Fitting a nanobody to the helical face of rubrerythrin

This site on rubrerythrin from Bacillota mixes oily and charged chemistry. The target's F35, L39, L89, Y92 and Y93 offer hydrophobic surface, while its K88, D95 and D137 need water or polar partners. A binder has to cover the first group without stranding the second. Every structure and effect described here comes from computation, and none is measured.

The target: MFQYQSSEKYNNCFDNKFCSNVQIPSLPLKGPKSFDQILRYIHKSIEDEANAADFYRRLLKEAPNKLHCEFIQHAYEDELEHLQIFTKLYQYYTDCDPNYCVAPVTLPCYKEALMMALIGELNTVEAYRNVQLSTMDQVIIDTFYMIMVDEQGHATMFSTLYNSIPCK

The starting nanobody: QVQLVESGGGLVQAGGSLRLSCGASGTIFSRYRFGWYRQASGKQRELVASITSNGDTLYADSVKGRFTISRDNAKNTVYLQMNSLKPEDTAVYYCKASLFIRGELFEYWGQGTQVTVSS

Folding the sequences together gives this model.
């Protein structure tokens, strides 16, 4: 089973034949490609954070116990903080206030709403990562990273809450 | 603390050109966003042009195609090249340095330089 670990030259799983001829395709980078597109994406992130805050505020009313209340409240408060940060970032670059509306999504039954929240958080993590990878502007990289980490935490919380609901 | 000194203002005939300079001292120039703002007598200060630490630029519609903002990180200097000047461009021009870190905004202003465009 581990007979080959004794040879230094033989123990290397990355021998020259495997590594030297493999062309690894680059993954397509999804995200803004210009500074104008980055500004539009910041504005979209403001809209998305405002909509998420509204969704979590309504979801909190359906929470069946203390753990669900605490996790959803935490996510709600984080989304309000993110909204403030992205608003300041938009003002920082444009010297303008953002103009947006909340577009509420119909809240499905509680368990399905938790899955919607989970999927939404995972999609947001990937989207914010793509913004970070699309620019050399350190202000944008750091801001989106900081918020993305919170969104990953929210995905973990909603996964926990979803799996805590018994099946019939 | 950042200190900003503008220069290059003056009197110029309509259709002429001027180049404003903003020298910055005190901290890491390369991390700052810079903007040129102007204030005509009796009016509110308005953004003319800005340039990010990464070199991305924005221009007010009224100056687009006529003005160019640039930065030289080696000289810690920001420039505003103003071409095809109009009497409406008459104002005091201010340089602003700004930094956004961890969700907080820090801003510093220069004292301004007068630009007067005669017809």
């Amino acid at each position: 089973m581990f007979q080959y670990q004794s040879s230094e030259k033989y123990n290397n799983c990355f021998d020259n034949k495997f590594c030297s001829n493999v062309q690894i395709p680059s993954l397509p980078l999804k995200g803004p490609k210009s500074f104008d597109q980055i500004l539009r994406y910041i504005h979209k992130s403001i809209e998305d954070e405002a909509n998420a805050a509204d969704f979590y505020r309504r979801l909190l009313k359906e929470a069946p116990n203390k753990l669900h209340c605490e996790f959803i409240q935490h996510a709600y408060e984080d989304e309000l903080e993110h909204l403030q940060i992205f608003t300041k970032l938009y003002q920082y670059y444009t010297d303008c206030d953002p103009n947006y509306c909340v577009a509420p999504v119909t809240l499905p039954c509680y368990k399905e709403a938790l899955m919607m929240a989970l999927i939404g958080e995972l999609n947001t993590v990937e989207a914010y990562r793509n913004v970070q990878l699309s620019t050399m502007d350190q202000v944008i990289i750091d801001t989106f990273y900081m918020i993305m980490v919170d969104e990953q935490g929210h995905a973990t919380m909603f996964s926990t809450l979803y799996n805590s609901i018994p099946c019939k | 603390q950042v200190q900003l000194v503008e220069s290059g203002g003056g009197l110029v005939q309509a259709g002429g050109s001027l180049r404003l300079s903003c020298g910055a001292s005190g901290t890491i120039f390369s991390r700052y966003r810079f903007g040129w703002y102007r204030q005509a007598s009796g009016k509110q200060r308005e953004l003319v042009a800005s340039i990010t630490s990464n070199g991305d630029t924005l221009y007010a519609d009224s100056v687009k195609g006529r003005f160019t903002i640039s930065r030289d990180n080696a000289k810690n200097t920001v420039y505003l090249q103003m071409n095809s000047l109009k009497p409406e461009d008459t104002a005091v021009y201010y340089c602003k340095a700004s930094l956004f870190i961890r969700g907080e905004l820090f801003e510093y202003w220069g004292q301004g330089t007068q630009v007067t465009v005669s017809s």

Numbering is sequential along each chain, with no antibody scheme. Mutations are always in the binder, and each mutant is made from the running best and compared with it.

The binder's R33, in CDR1, rests on the target's Y92 and Y93, hydrogen bonds to their backbone and forms a salt bridge with D95. Does R33P make a better or a worse binder? A far worse one, by prediction, so it is dropped. No reliable pose emerges. Proline can supply none of arginine's polar contacts and may also distort the loop.

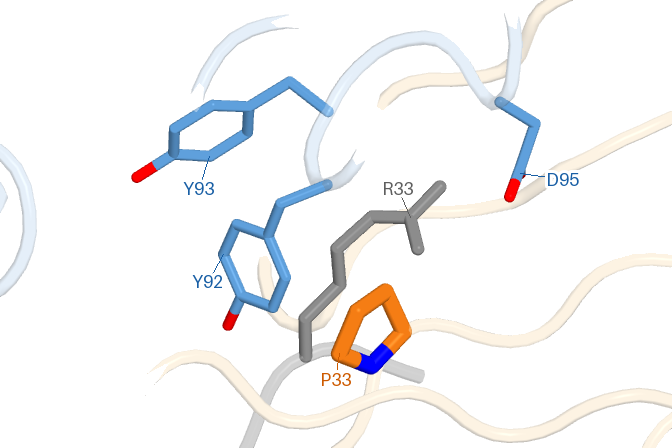
R33P beside the target's Y92, Y93 and D95, with the old side chain gray, the new one orange and target residues blue. Throughout, dashed lines are the polar contacts of just the one model drawn; the text counts only contacts that most of the models share.

In CDR2, L58 lies against the target's F35 and L39; in CDR3, F100 touches the target's K88, L89, Y92 and V139. What is the call on L58Y with F100Y: keep, cut or indifferent? Cut; predicted binding worsens. Y100 adds a hydrogen bond to the backbone of the target's I85, but Y58 loses L39, and the binder's T52 and D56 leave F35. Disturbed CDR2 packing may outweigh the new bond.

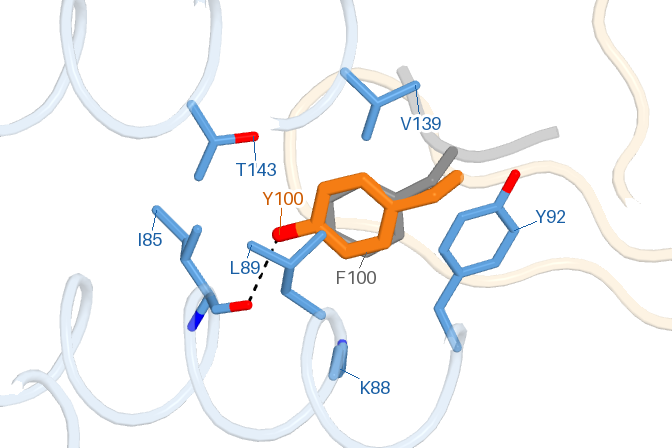
F100Y among the target's I85, K88, L89, Y92, V139 and T143.

S50, in CDR2, only grazes the target's Y93. Does S50N leave binding intact? No, it impairs predicted binding and is discarded. Asparagine makes no better contact, while the binder's T52 loses the target's F35 and its N54 loses M136 and D137. The larger side chain probably nudges the loop.

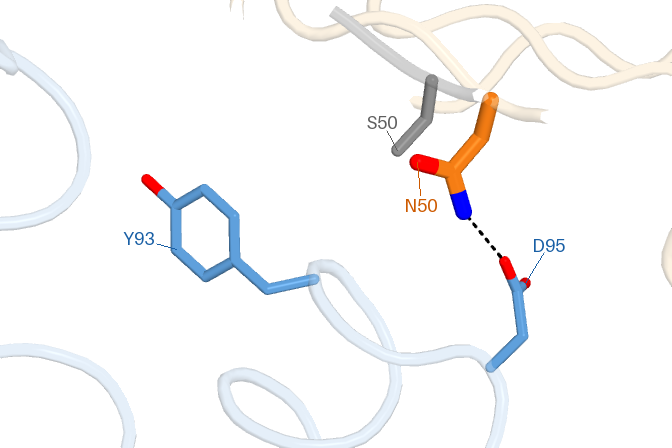
S50N near the target's Y93 and D95.

R31, in CDR1, has no steady partner, and D56, in CDR2, touches the target's F35 while sitting near the like charge of D137. Is R31A with D56G predicted to strengthen or weaken binding? To weaken it greatly, so neither stays. The binder finds no dependable pose. Glycine may give up the F35 contact and loosen CDR2, but R31A could share the blame.

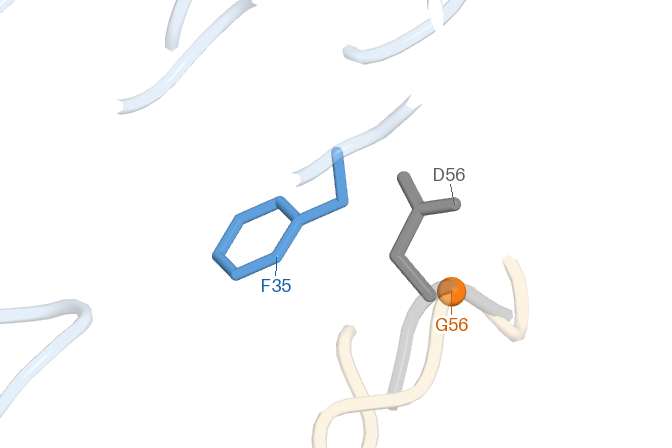
D56G next to the target's F35.

L99, in CDR3, just brushes the target's Y92. Which direction does binding move with L99P? Steeply downward in the prediction, and the mutant is dropped. Its placement is uncertain. So little contact is at stake that proline's constraint on the backbone is the likelier cause.

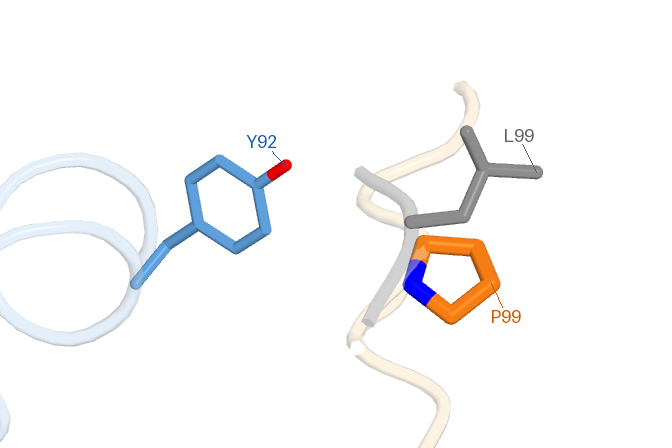
L99P laid onto the earlier design's pose, beside the target's Y92.

The binder's F100 still spans the target's K88, L89, Y92 and V139. Does F100L give a better or a worse binder? A better one, as modelled, and it becomes the running best. Leucine keeps all but K88. The binder's S98 and G103 gain backbone hydrogen bonds to the target's Y92 and K88 respectively, and its D56 no longer crowds D137. A smaller hydrophobic group seems to let CDR3 settle.

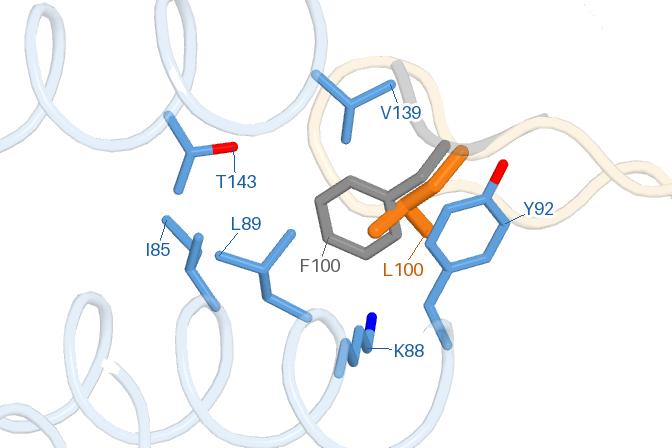
F100L among the target's I85, K88, L89, Y92, V139 and T143.

T57, in CDR2, makes no lasting contact with the target. Keep, cut or indifferent on T57V? Indifferent; predicted binding is flat, and threonine stays. Valine is similar in shape and likewise finds no partner.

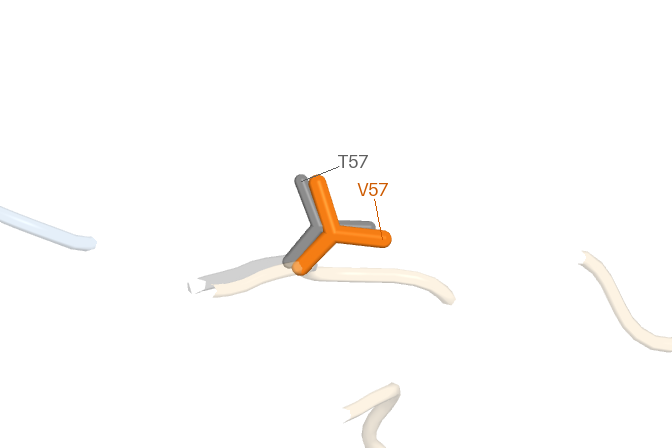
T57V, with no target residue close enough to be drawn.

The binder's L58 covers the target's F35 and L39. Does L58Y on its own leave binding intact? No, it severely impairs predicted binding and is rejected. There is no trustworthy pose. Together with the earlier double mutant, this suggests that the patch suits leucine better than a broad ring bearing a hydroxyl.

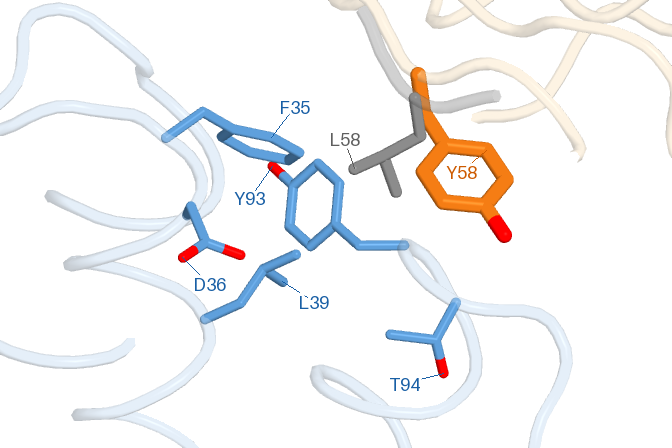
L58Y near the target's F35, D36, L39, Y93 and T94.

The binder's R33 engages the target's Y92, Y93 and D95, and L105, in CDR3, leans on Y92. Is R33K with L105I predicted to strengthen or weaken binding? To strengthen it, and both carry forward. K33 still lies on both tyrosines and bonds to the backbone of Y92, though the Y93 bond and the steady salt bridge go. I105 adds the target's K88, while the binder's L100 loses V139 and G103 loses its bond. These mixed changes do not explain the gain or show which mutation provides it.

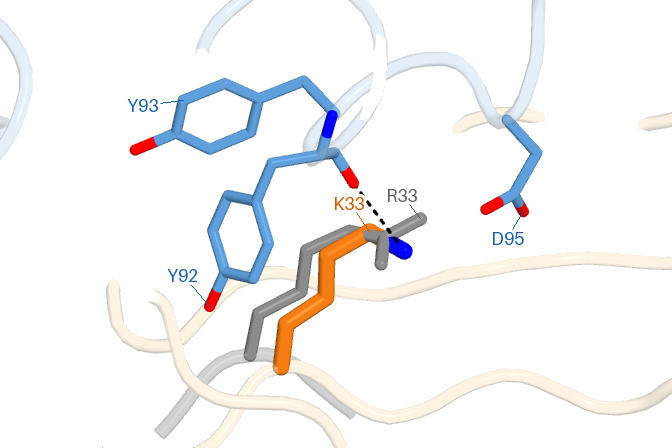
R33K beside the target's Y92, Y93 and D95.

The binder's L58 sits on the target's F35 and L39, its S98 makes a backbone hydrogen bond to Y92, and its L100 touches L89 and Y92. Which way does binding move with L58F, S98G and L100N? Far downward, by prediction, so all are dropped. No convincing pose forms. Extra bulk at 58, a floppier CDR3 and a polar amide on hydrophobic surface could each contribute.

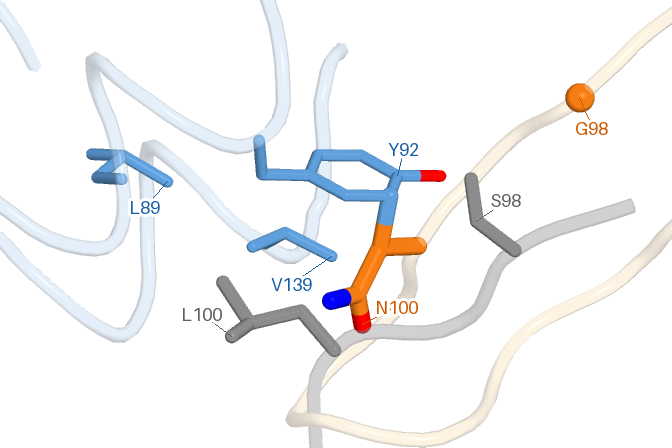
L100N and S98G near the target's L89, Y92 and V139.

The binder's D56 touches the target's F35, T57 now skims it, and S98 bonds to Y92. Do D56R, T57G and S98G make a better or a worse binder? The prediction is much worse, and none is kept. Docking is again uncertain. Two new glycines may loosen both loops, though the charge reversal cannot be judged separately.

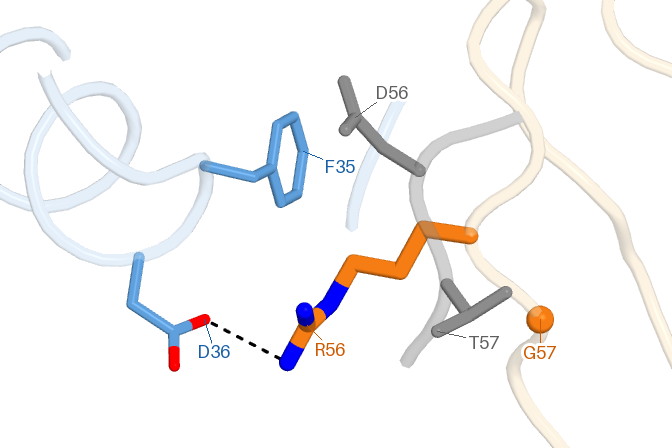
D56R and T57G near the target's F35 and D36.

G103, in CDR3, has only a glancing contact with the target's K88. What is the call on G103Y: keep, cut or indifferent? Keep; predicted binding improves, giving a new running best. Tyrosine lies against the target's I85, T143 and M146 and hydrogen bonds to T143. This added surface apparently outweighs the binder's L100 losing L89 and its E107 approaching the like charge of D95.

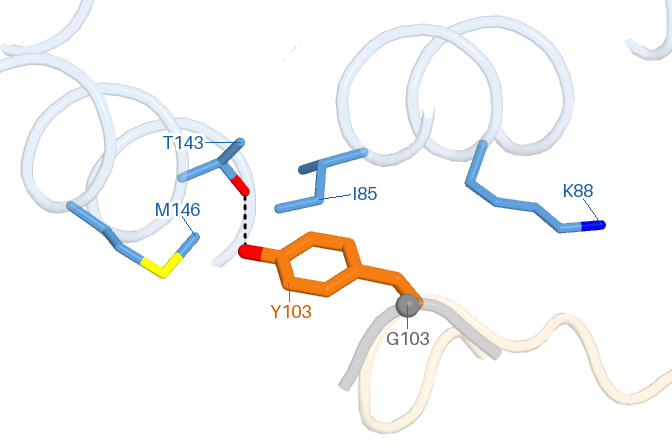
G103Y among the target's I85, K88, T143 and M146.

I28, in CDR1, has no steady contact. N54, in CDR2, touches the target's M136 and D137 and bonds to the backbone of M136, while E107, in CDR3, sits near the target's D95. Do I28D, N54V and E107D leave binding intact? Yes, and they improve it in the prediction, so all join the running best. D28 has no partner, V54 keeps only D137, and the shorter D107 is clear of D95. Relief of repulsion is plausible, but no mutation is tested alone.

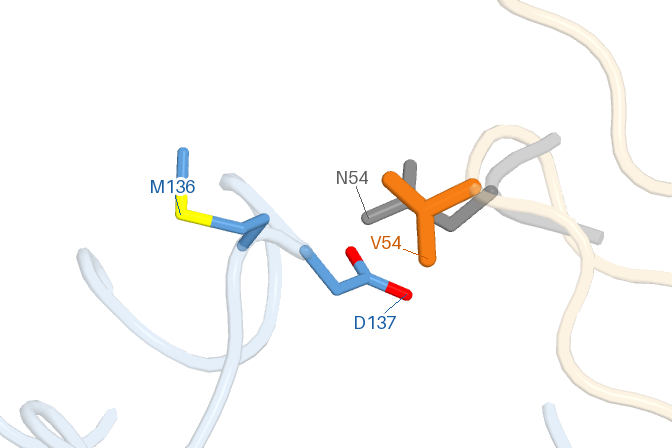
N54V beside the target's M136 and D137.

The binder's S98 holds the target's Y92 through a backbone hydrogen bond. Is S98P predicted to strengthen or weaken binding? To weaken it sharply, so serine stays. Proline keeps the bond and presses on Y92, and the binder's R31 gains a salt bridge to the target's D142. However, the binder's K33, Y37 and L58 lose their packing against Y93, D95 and L39 respectively, which suggests that the whole nanobody shifts.

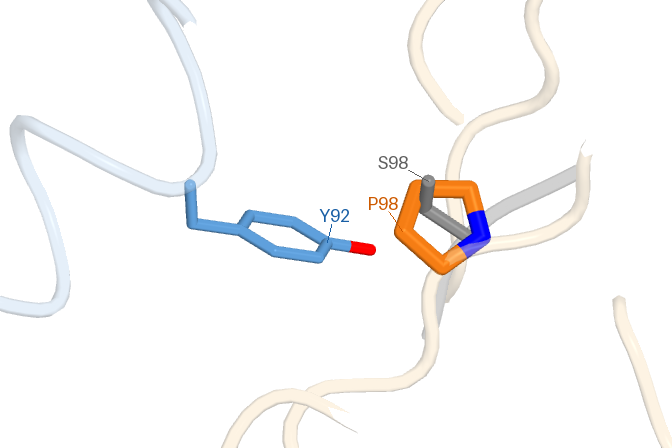
S98P against the target's Y92.

The binder's S98 and L100 both meet the target's Y92, by a backbone bond and by packing respectively. Which direction does binding move with S98T and L100E? Strongly downward, as computed, and the pair is dropped. Both new residues touch Y92, but the bond disappears, the binder's Y103 loses the target's T143, and its I105 loses Q91. Branching at 98 or charge beside hydrophobic surface may displace CDR3.

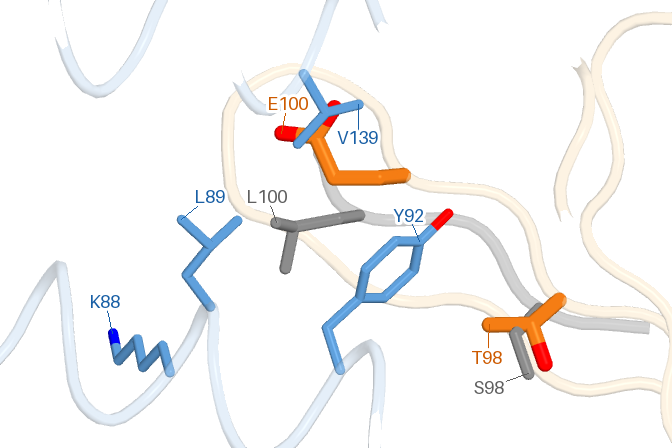
L100E and S98T near the target's K88, L89, Y92 and V139.

The best design overall carries I28D, R33K, N54V, F100L, G103Y, L105I and E107D. Its interface is confidently modelled, and it is predicted to bind far better than the start.

Its sequence: QVQLVESGGGLVQAGGSLRLSCGASGTDFSRYKFGWYRQASGKQRELVASITSVGDTLYADSVKGRFTISRDNAKNTVYLQMNSLKPEDTAVYYCKASLLIRYEIFDYWGQGTQVTVSS

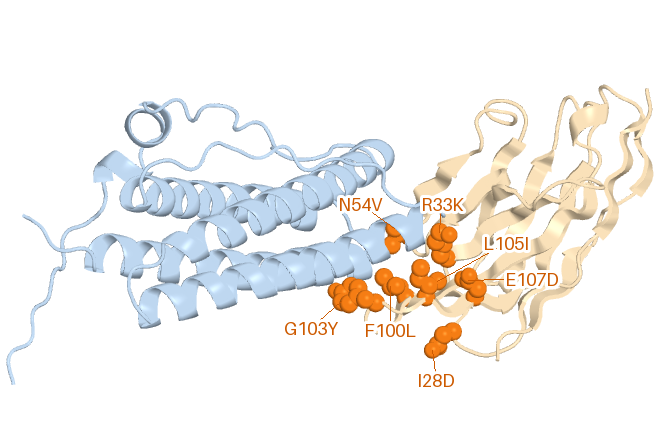
The final complex, with the target pale blue, the binder pale orange and side chains that differ from the start as orange spheres.

The predictions favor a binder that surrounds the target's Y92, using a long, positive side chain at 33, serine at 98 and aliphatic residues at 100 and 105. They favor leucine at 58 over the target's F35 and L39, supported by the binder's T52 and D56, and tyrosine at 103 to reach the target's I85, T143 and M146. In the best model, the framework's Y37 and CDR3's K96 give the target's D95 a hydrogen bond and a salt bridge.

The predictions argue against proline at 33, 98 or 99, tyrosine at 58 and asparagine at 50. With less certainty, because these changes come only in combinations, they also disfavor new glycines in CDR2 or CDR3, asparagine or glutamate at 100, and an acid reaching toward the target's D95.